Biochemist: Which surface does this nanobody cover on its target, an AlpA-family transcriptional regulator from Desulfuromonadales?

The target sequence, possibly a single domain: MKTQTRDNKNTETPATAEPFVSVKIAAEFLGIPENTCYKLALSRKVPSYKAGKLRRFKLSELAAWMESNRVAAGE

The starting nanobody: EVQLVESGGGLVQAGESLRLSCAASGSTSSILEWGWYRQPPGKQREGVAAILNSGRIFYAESVKGRFAISKANAKNTVYLQMNSLRPEDTAVYYCKVLTADSSYWGQGTQVTVSS

Modelled complex:
Amino acid sequence: MKTQTRDNKNTETPATAEPFVSVKIAAEFLGIPENTCYKLALSRKVPSYKAGKLRRFKLSELAAWMESNRVAAGE
Amino acid sequence: EVQLVESGGGLVQAGESLRLSCAASGSTSSILEWGWYRQPPGKQREGVAAILNSGRIFYAESVKGRFAISKANAKNTVYLQMNSLRPEDTAVYYCKVLTADSSYWGQGTQVTVSS
Repeated sequence: MKTQTRDNKNTETPATAEPFVSVKIAAEFLGIPENTCYKLALSRKVPSYKAGKLRRFKLSELAAWMESNRVAAGE
Repeated sequence: EVQLVESGGGLVQAGESLRLSCAASGSTSSILEWGWYRQPPGKQREGVAAILNSGRIFYAESVKGRFAISKANAKNTVYLQMNSLRPEDTAVYYCKVLTADSSYWGQGTQVTVSS
């Protein structure tokens, strides 16, 4: 059974650049340990940005990434 | 810094409704995501619902169709409308917000659903 709670065209907010978040906040958003989030970014399995030695993230891109990895509820 | 105050918890019977509120103060313009979490007795804390600044909303599967998150931007307040409550919804409910580099939690509000 497929569960989808929103159509994808209604949420665009133009004009203001979305802030970048730290790996700590990205991990909290995704519900995973911080070191796991960092490893996913290093292996290019989750979208990220390099800012020198730091990794930064955009919450909108993390949300879209989660949706693309969705496994529909079987029961 | 952001401070969060939850309210609206209590004791209700199964099938009834409650509305939780979470009011934010401080650096509220920095908030990127509002979320509701709960910790049932003897279990790990789990996500319930979240709303991003874009308006995108997420729900845990167990509450979809019964709970609704909403945000009153002018009041820096997020709500959780909880309908058709069940005993398994019994938990301490927490508000959490994310900023770019920090997260902040409320102290929690108890919701108890008896049969």

Structural biologist: It covers a largely hydrophobic patch, formed by the target's Pro19 and Val21 in a loop and Ile25, Phe29, Leu59 and Ala63 in helices. The target's charged Glu28, Arg56 and Glu67 border it. Numbering is sequential along each chain, with no antibody scheme. However believable, these structures and binding effects are computed, not measured.

Biochemist: What does L32V+S54G+D101R do to the nanobody?

Structural biologist: Leu32 in CDR1 rests against the target's Pro19 and Leu59, Ser54 in CDR2 has no lasting contact, and Asp101 in CDR3 forms a salt bridge with the target's Arg56. Predicted affinity is much lower, and the mutant has no reliable pose. Facing one arginine with another is a plausible cause, though the edits are not separated.

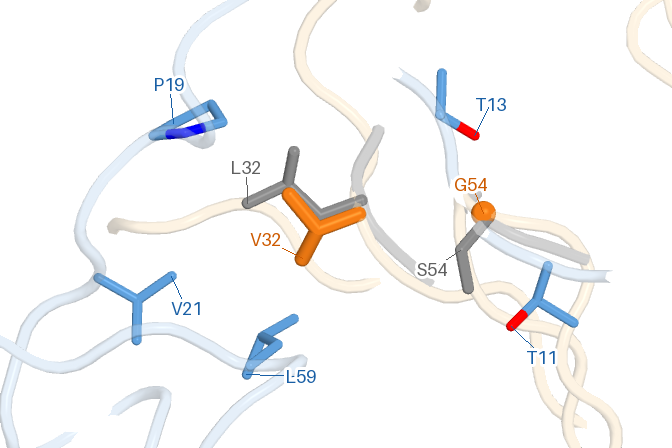
L32V and S54G laid onto the earlier pose near the target's Pro19, Val21 and Leu59, with old side chains gray, new ones orange and target residues blue. Only one of the repeated predictions is pictured each time, with dashes for its possible hydrogen bonds; the text counts only contacts that most of the models share.

Biochemist: And D101H alone?

Structural biologist: This replaces the same partner of the target's Arg56. Predicted affinity is lower, again without a trustworthy pose. Histidine is mostly neutral, so the missing negative charge probably matters. The starting nanobody remains the working design.

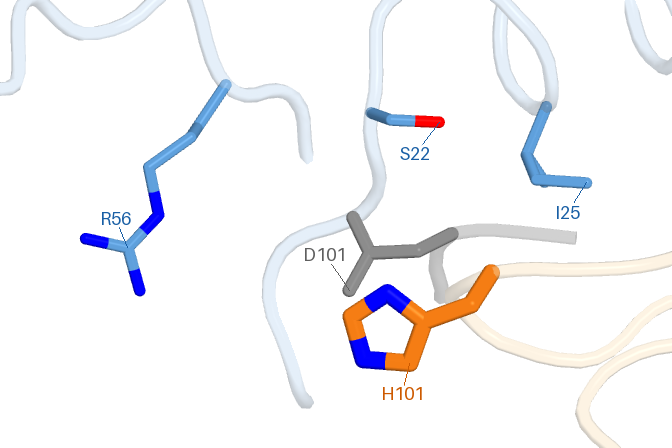
D101H with the target's Ser22, Ile25 and Arg56.

Biochemist: How about E33M+A100S+D101E?

Structural biologist: Glu33 lies against the target's Phe29. Ala100 touches the target's Val21 and hydrogen-bonds to its Ser22, backbone to backbone, while Asp101 pairs with its Arg56. Predicted affinity is higher, and this becomes the working design. The new residues keep all those contacts. Methionine may suit an aromatic ring better than a carboxylate does, but no single edit can be credited.

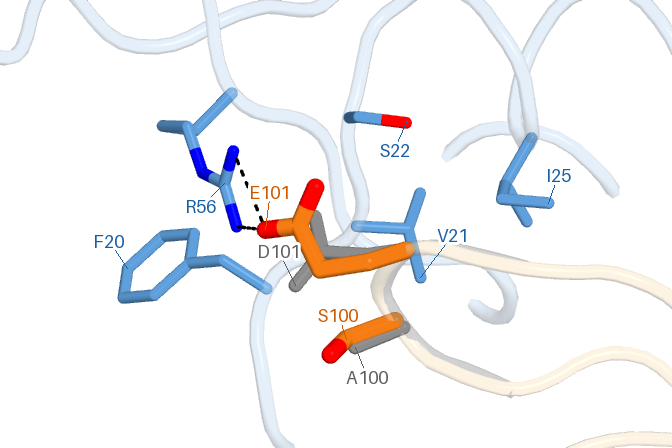
A100S and D101E with the target's Val21, Ser22 and Arg56.

Biochemist: What happens with L32Y?

Structural biologist: Leu32 sits against the target's Pro19 and Leu59. With tyrosine, predicted affinity is far lower and the mutant cannot be placed with confidence. The ring is probably too bulky for that space.

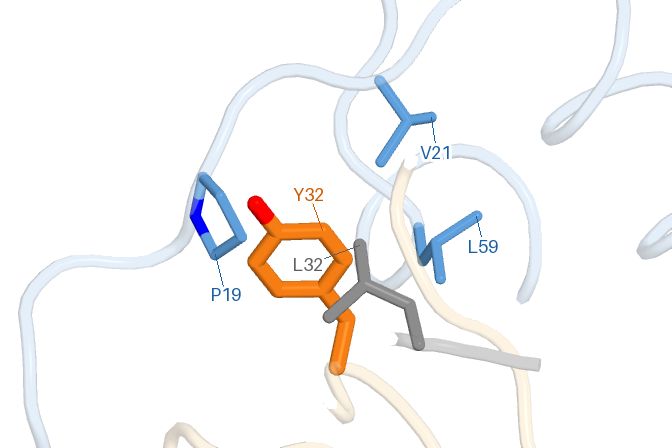
L32Y with the target's Pro19, Val21 and Leu59.

Biochemist: And S100T?

Structural biologist: Ser100 touches the target's Val21 and makes the backbone bond to its Ser22. Predicted affinity is essentially unchanged, so serine stays. Threonine keeps that bond and touches the target's Phe20 instead, apparently an even trade.

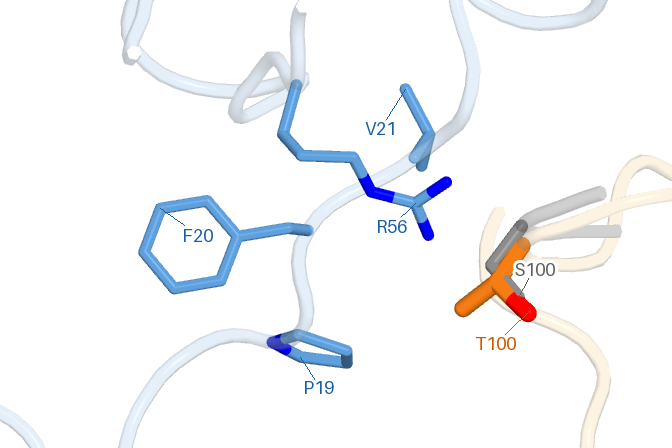
S100T with the target's Phe20, Val21 and Arg56.

Biochemist: What about L52N+R56H+S103R?

Structural biologist: Leu52 contacts the target's Phe29. The nanobody's own Arg56, in CDR2, lies against the target's Ala63 and forms a salt bridge with its Glu67, and Ser103 in CDR3 hydrogen-bonds to its Glu28. Predicted affinity is much lower, with no dependable pose. Losing a hydrophobic contact or the salt bridge could explain it, though Arg103 may contribute too.

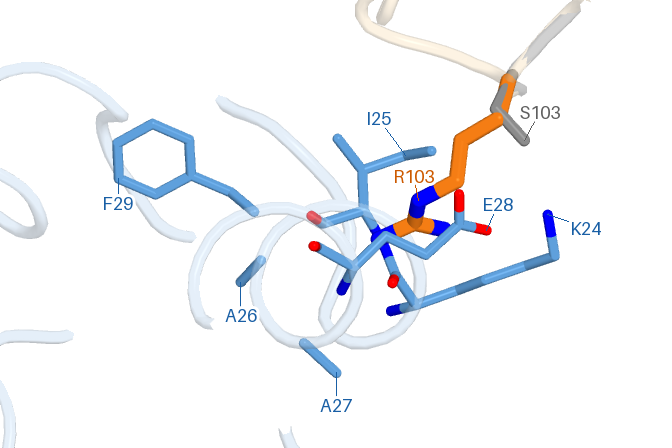
S103R laid onto the earlier pose near the target's Lys24, Ile25 and Glu28.

Biochemist: What does T99S do?

Structural biologist: Thr99 in CDR3 only grazes the target's Val21 and Ile25. Predicted affinity is about the same, and the edit is not kept. The pose shifts, but serine brushes the same residues, suggesting that the lost methyl group contributes little.

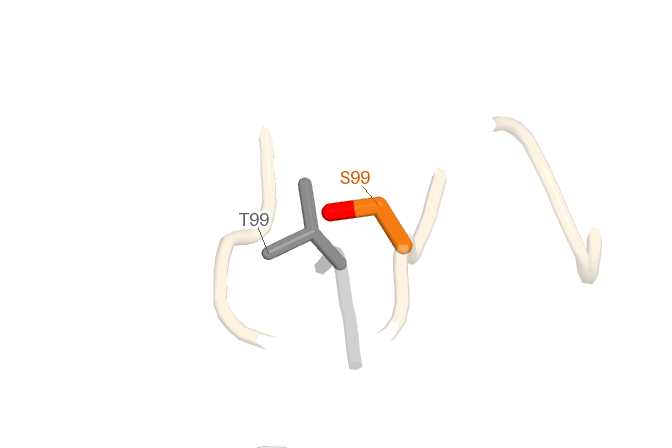
T99S, with no target residue near enough to be drawn.

Biochemist: And L52I?

Structural biologist: Leu52 leans on the target's Phe29. Predicted affinity hardly changes, so leucine stays. In a shifted pose, isoleucine also reaches the target's Leu59, and Leu98 meets its Glu28. However, Leu32 loses the target's Leu59 and Ser100 loses its Val21, so gains and losses seem to cancel.

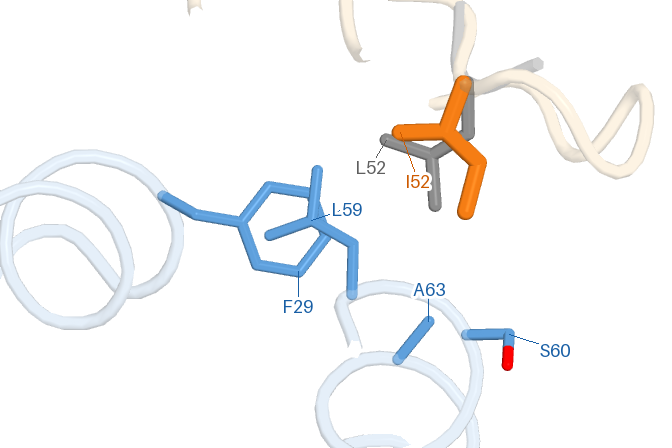
L52I, with the old binder laid onto the new pose, near the target's Phe29, Leu59 and Ser60.

Biochemist: What about L32I?

Structural biologist: Leu32 still touches the target's Pro19 and Leu59 in the working design. Predicted affinity is lower with isoleucine. The pose moves but the partners stay the same, so the contacts do not explain the drop. Branching close to the backbone may fit poorly here.

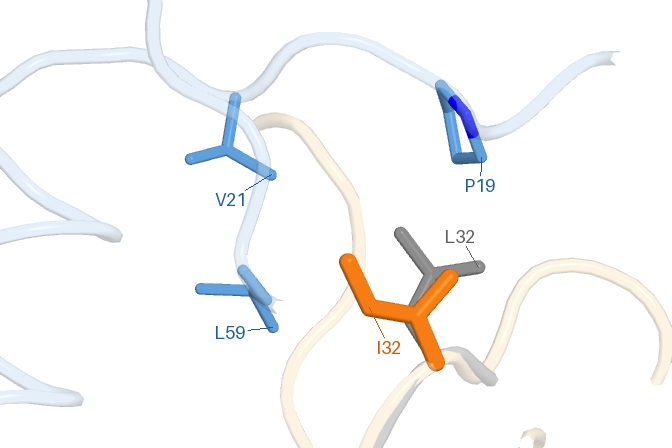
L32I, with the old binder laid onto the new pose, near the target's Pro19, Val21 and Leu59.

Biochemist: How does L52I+N53V+S103I fare?

Structural biologist: Leu52 touches the target's Phe29, Asn53 has no stable partner, and Ser103 hydrogen-bonds to the target's Glu28. Predicted affinity is higher, making this the working design. On the target, Ile52 now contacts Phe29, Leu59 and Ser60, Val53 reaches Glu18, and Ile103 lies along Lys24, Ile25 and Glu28. Leu32 again loses the target's Leu59, and Ser100 its Val21. Since L52I alone made little difference, the gain probably involves added nonpolar contact at 53, 103 or both. Even charged target residues have carbon stems to pack against.

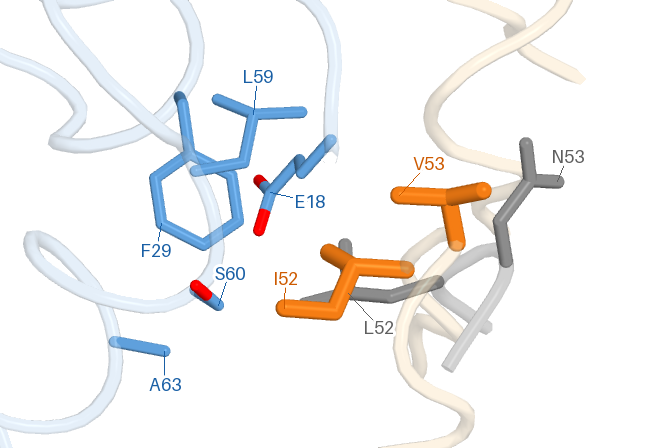
L52I and N53V with the target's Glu18, Phe29, Leu59 and Ser60.

Biochemist: And M33A+I52L+F58T?

Structural biologist: Met33, Ile52 and Phe58 all touch the target's Phe29. Ile52 also meets its Leu59 and Ser60, and Phe58, in CDR2, its Ala63. Predicted affinity is far lower, and no convincing pose emerges. Leucine served at 52 before, so shrinking the other side chains around the target's ring is the likelier cause.

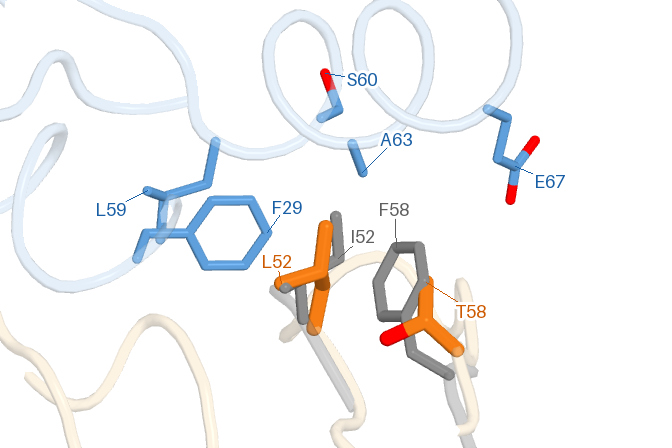
I52L and F58T with the target's Phe29, Leu59 and Ala63.

Biochemist: What happens with L32A?

Structural biologist: Leu32 now rests only on the target's Pro19. With alanine, predicted affinity is higher, and the edit joins the working design. Ala32 touches the target's Leu59 instead, and Ser100 gains a hydrogen bond to the backbone of its Phe20, while Ile103 loses its Ile25. A small residue may let the loops settle more snugly, which fits the results with tyrosine and isoleucine.

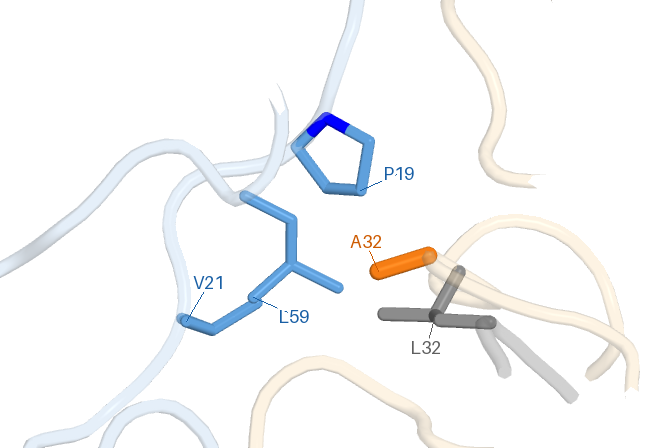
L32A with the target's Pro19, Val21 and Leu59.

Biochemist: And K96S?

Structural biologist: Lys96 in CDR3 lies against the target's Glu28 and forms a salt bridge with it. This mutant's predicted affinity is much lower. Serine makes no persistent contact, and Leu98 loses the target's Glu28 and Phe29. The lysine therefore seems to supply a charge pair and to help seat the neighboring leucine.

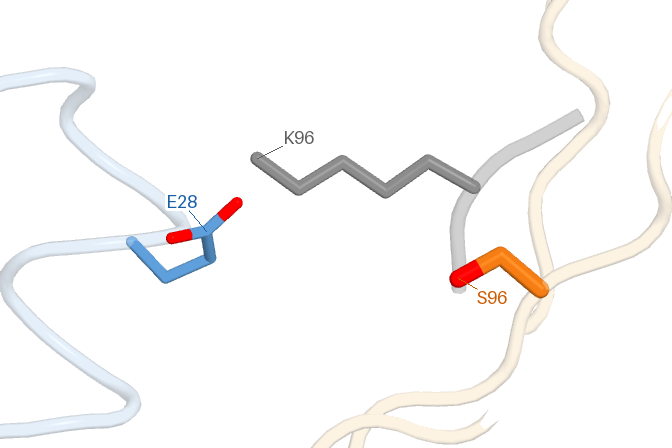
K96S with the target's Glu28.

Biochemist: What about S30T+V53I+I103D?

Structural biologist: Ser30 in CDR1 skims the target's Pro19, Val53 contacts its Glu18 and Pro19, and Ile103 touches its Glu28. Predicted affinity is lower. Thr30 and Ile53 keep the same partners, but Asp103 brings a negative charge close to the target's Glu28. The nanobody's Arg56 also swaps its salt bridge with the target's Glu67 for a hydrogen bond to the backbone of its Ala63. Repulsion is a likely contributor, though it is not isolated.

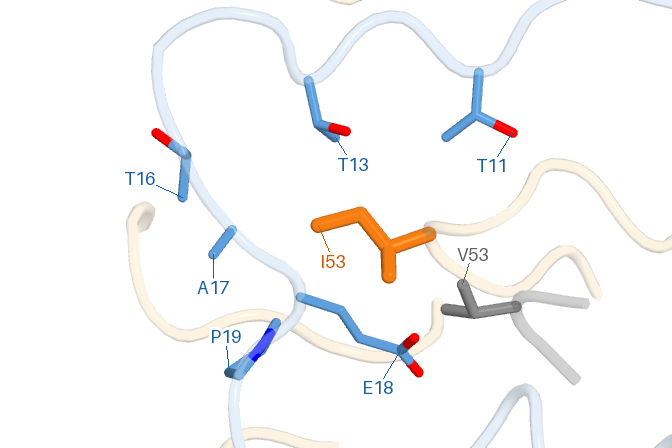
V53I with the target's Thr16, Glu18 and Pro19.

Biochemist: And I52N+L98I+T99I?

Structural biologist: Ile52 contacts the target's Leu59 and Ser60. Leu98 in CDR3 spans its Ile25, Glu28 and Phe29, while Thr99 lightly brushes its Val21 and Ile25. Predicted affinity is far lower, and the pose is uncertain. As in the earlier Asn52 mutant, a polar amide faces a hydrophobic patch, but the CDR3 edits may share responsibility.

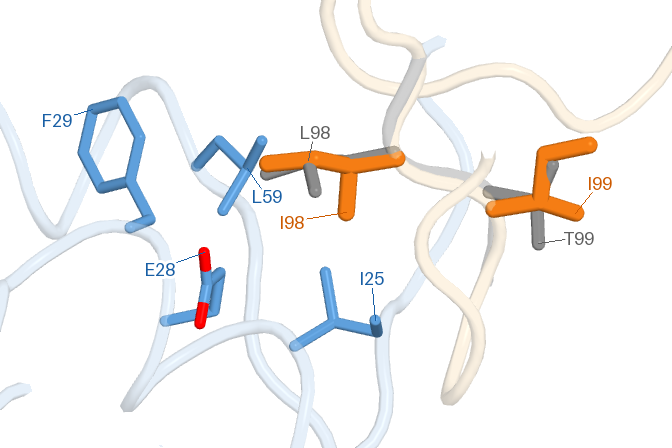
L98I and T99I laid onto the earlier pose near the target's Ile25, Glu28 and Phe29.

Biochemist: What does S29D+L98I+I103R do?

Structural biologist: The nanobody's Ser29, in CDR1, just reaches the target's Thr16. Leu98 covers the target's Ile25, Glu28 and Phe29, and Ile103 touches its Glu28. Predicted affinity is much lower. Asp29 has no regular partner, and Ile98 retains only the target's Ile25. Arg103 forms a salt bridge with the target's Glu28, but Lys96 loses its own. Met33 gains the target's Leu59, while Ser100 loses a backbone hydrogen bond to its Ser22. The arginine may merely displace the lysine while packing at 98 suffers.

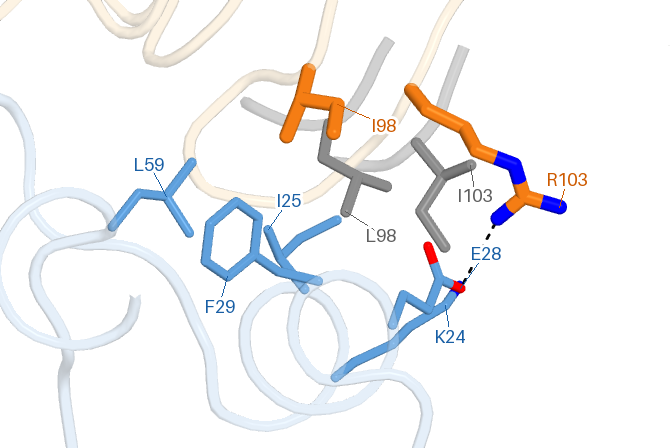
L98I and I103R with the target's Ile25, Glu28 and Phe29.

Biochemist: Which design is best overall?

Structural biologist: The working design carrying L32A+E33M+L52I+N53V+A100S+D101E+S103I. Its predicted affinity is much higher than the starting nanobody's, with moderate confidence in the modelled interface.

Its sequence is: EVQLVESGGGLVQAGESLRLSCAASGSTSSIAMWGWYRQPPGKQREGVAAIIVSGRIFYAESVKGRFAISKANAKNTVYLQMNSLRPEDTAVYYCKVLTSESIYWGQGTQVTVSS

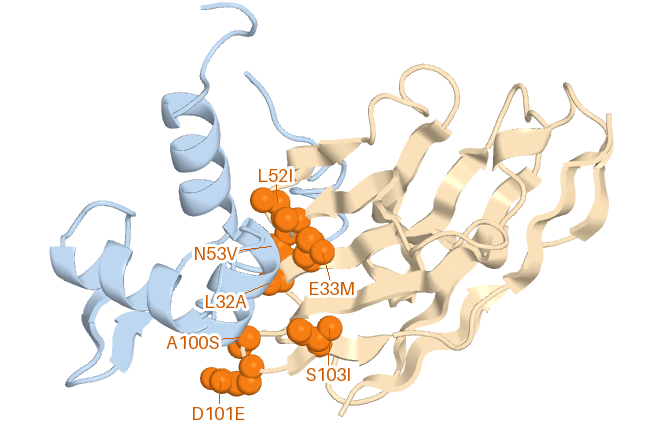
The final complex, with the target pale blue, the binder pale orange and side chains that differ from the start as orange spheres.

Biochemist: So what does this target want from a binder?

Structural biologist: The predictions favor hydrophobic cover for the target's Ile25, Phe29, Leu59 and Ala63, supplied by the binder's Met33, Ile52, Phe58 and Leu98. They favor small alanine at 32, and serine or threonine at 100, where the backbone bonds to the target's Ser22. Nonpolar Val53 and Ile103 appear useful at the edges, although they arrived together.

Around that core they favor complementary charges: the binder's Lys96 for the target's Glu28, an acid at 101 for the target's Arg56, and the binder's Arg56 for the target's Glu67. Single edits support the charges at 96 and 101 most directly.

They argue against removing those charges, and against tyrosine or isoleucine at 32. Less certainly, because the edits came in groups, they disfavor asparagine at 52, isoleucine at 98, smaller residues at 33 and 58, and either aspartate or arginine at 103.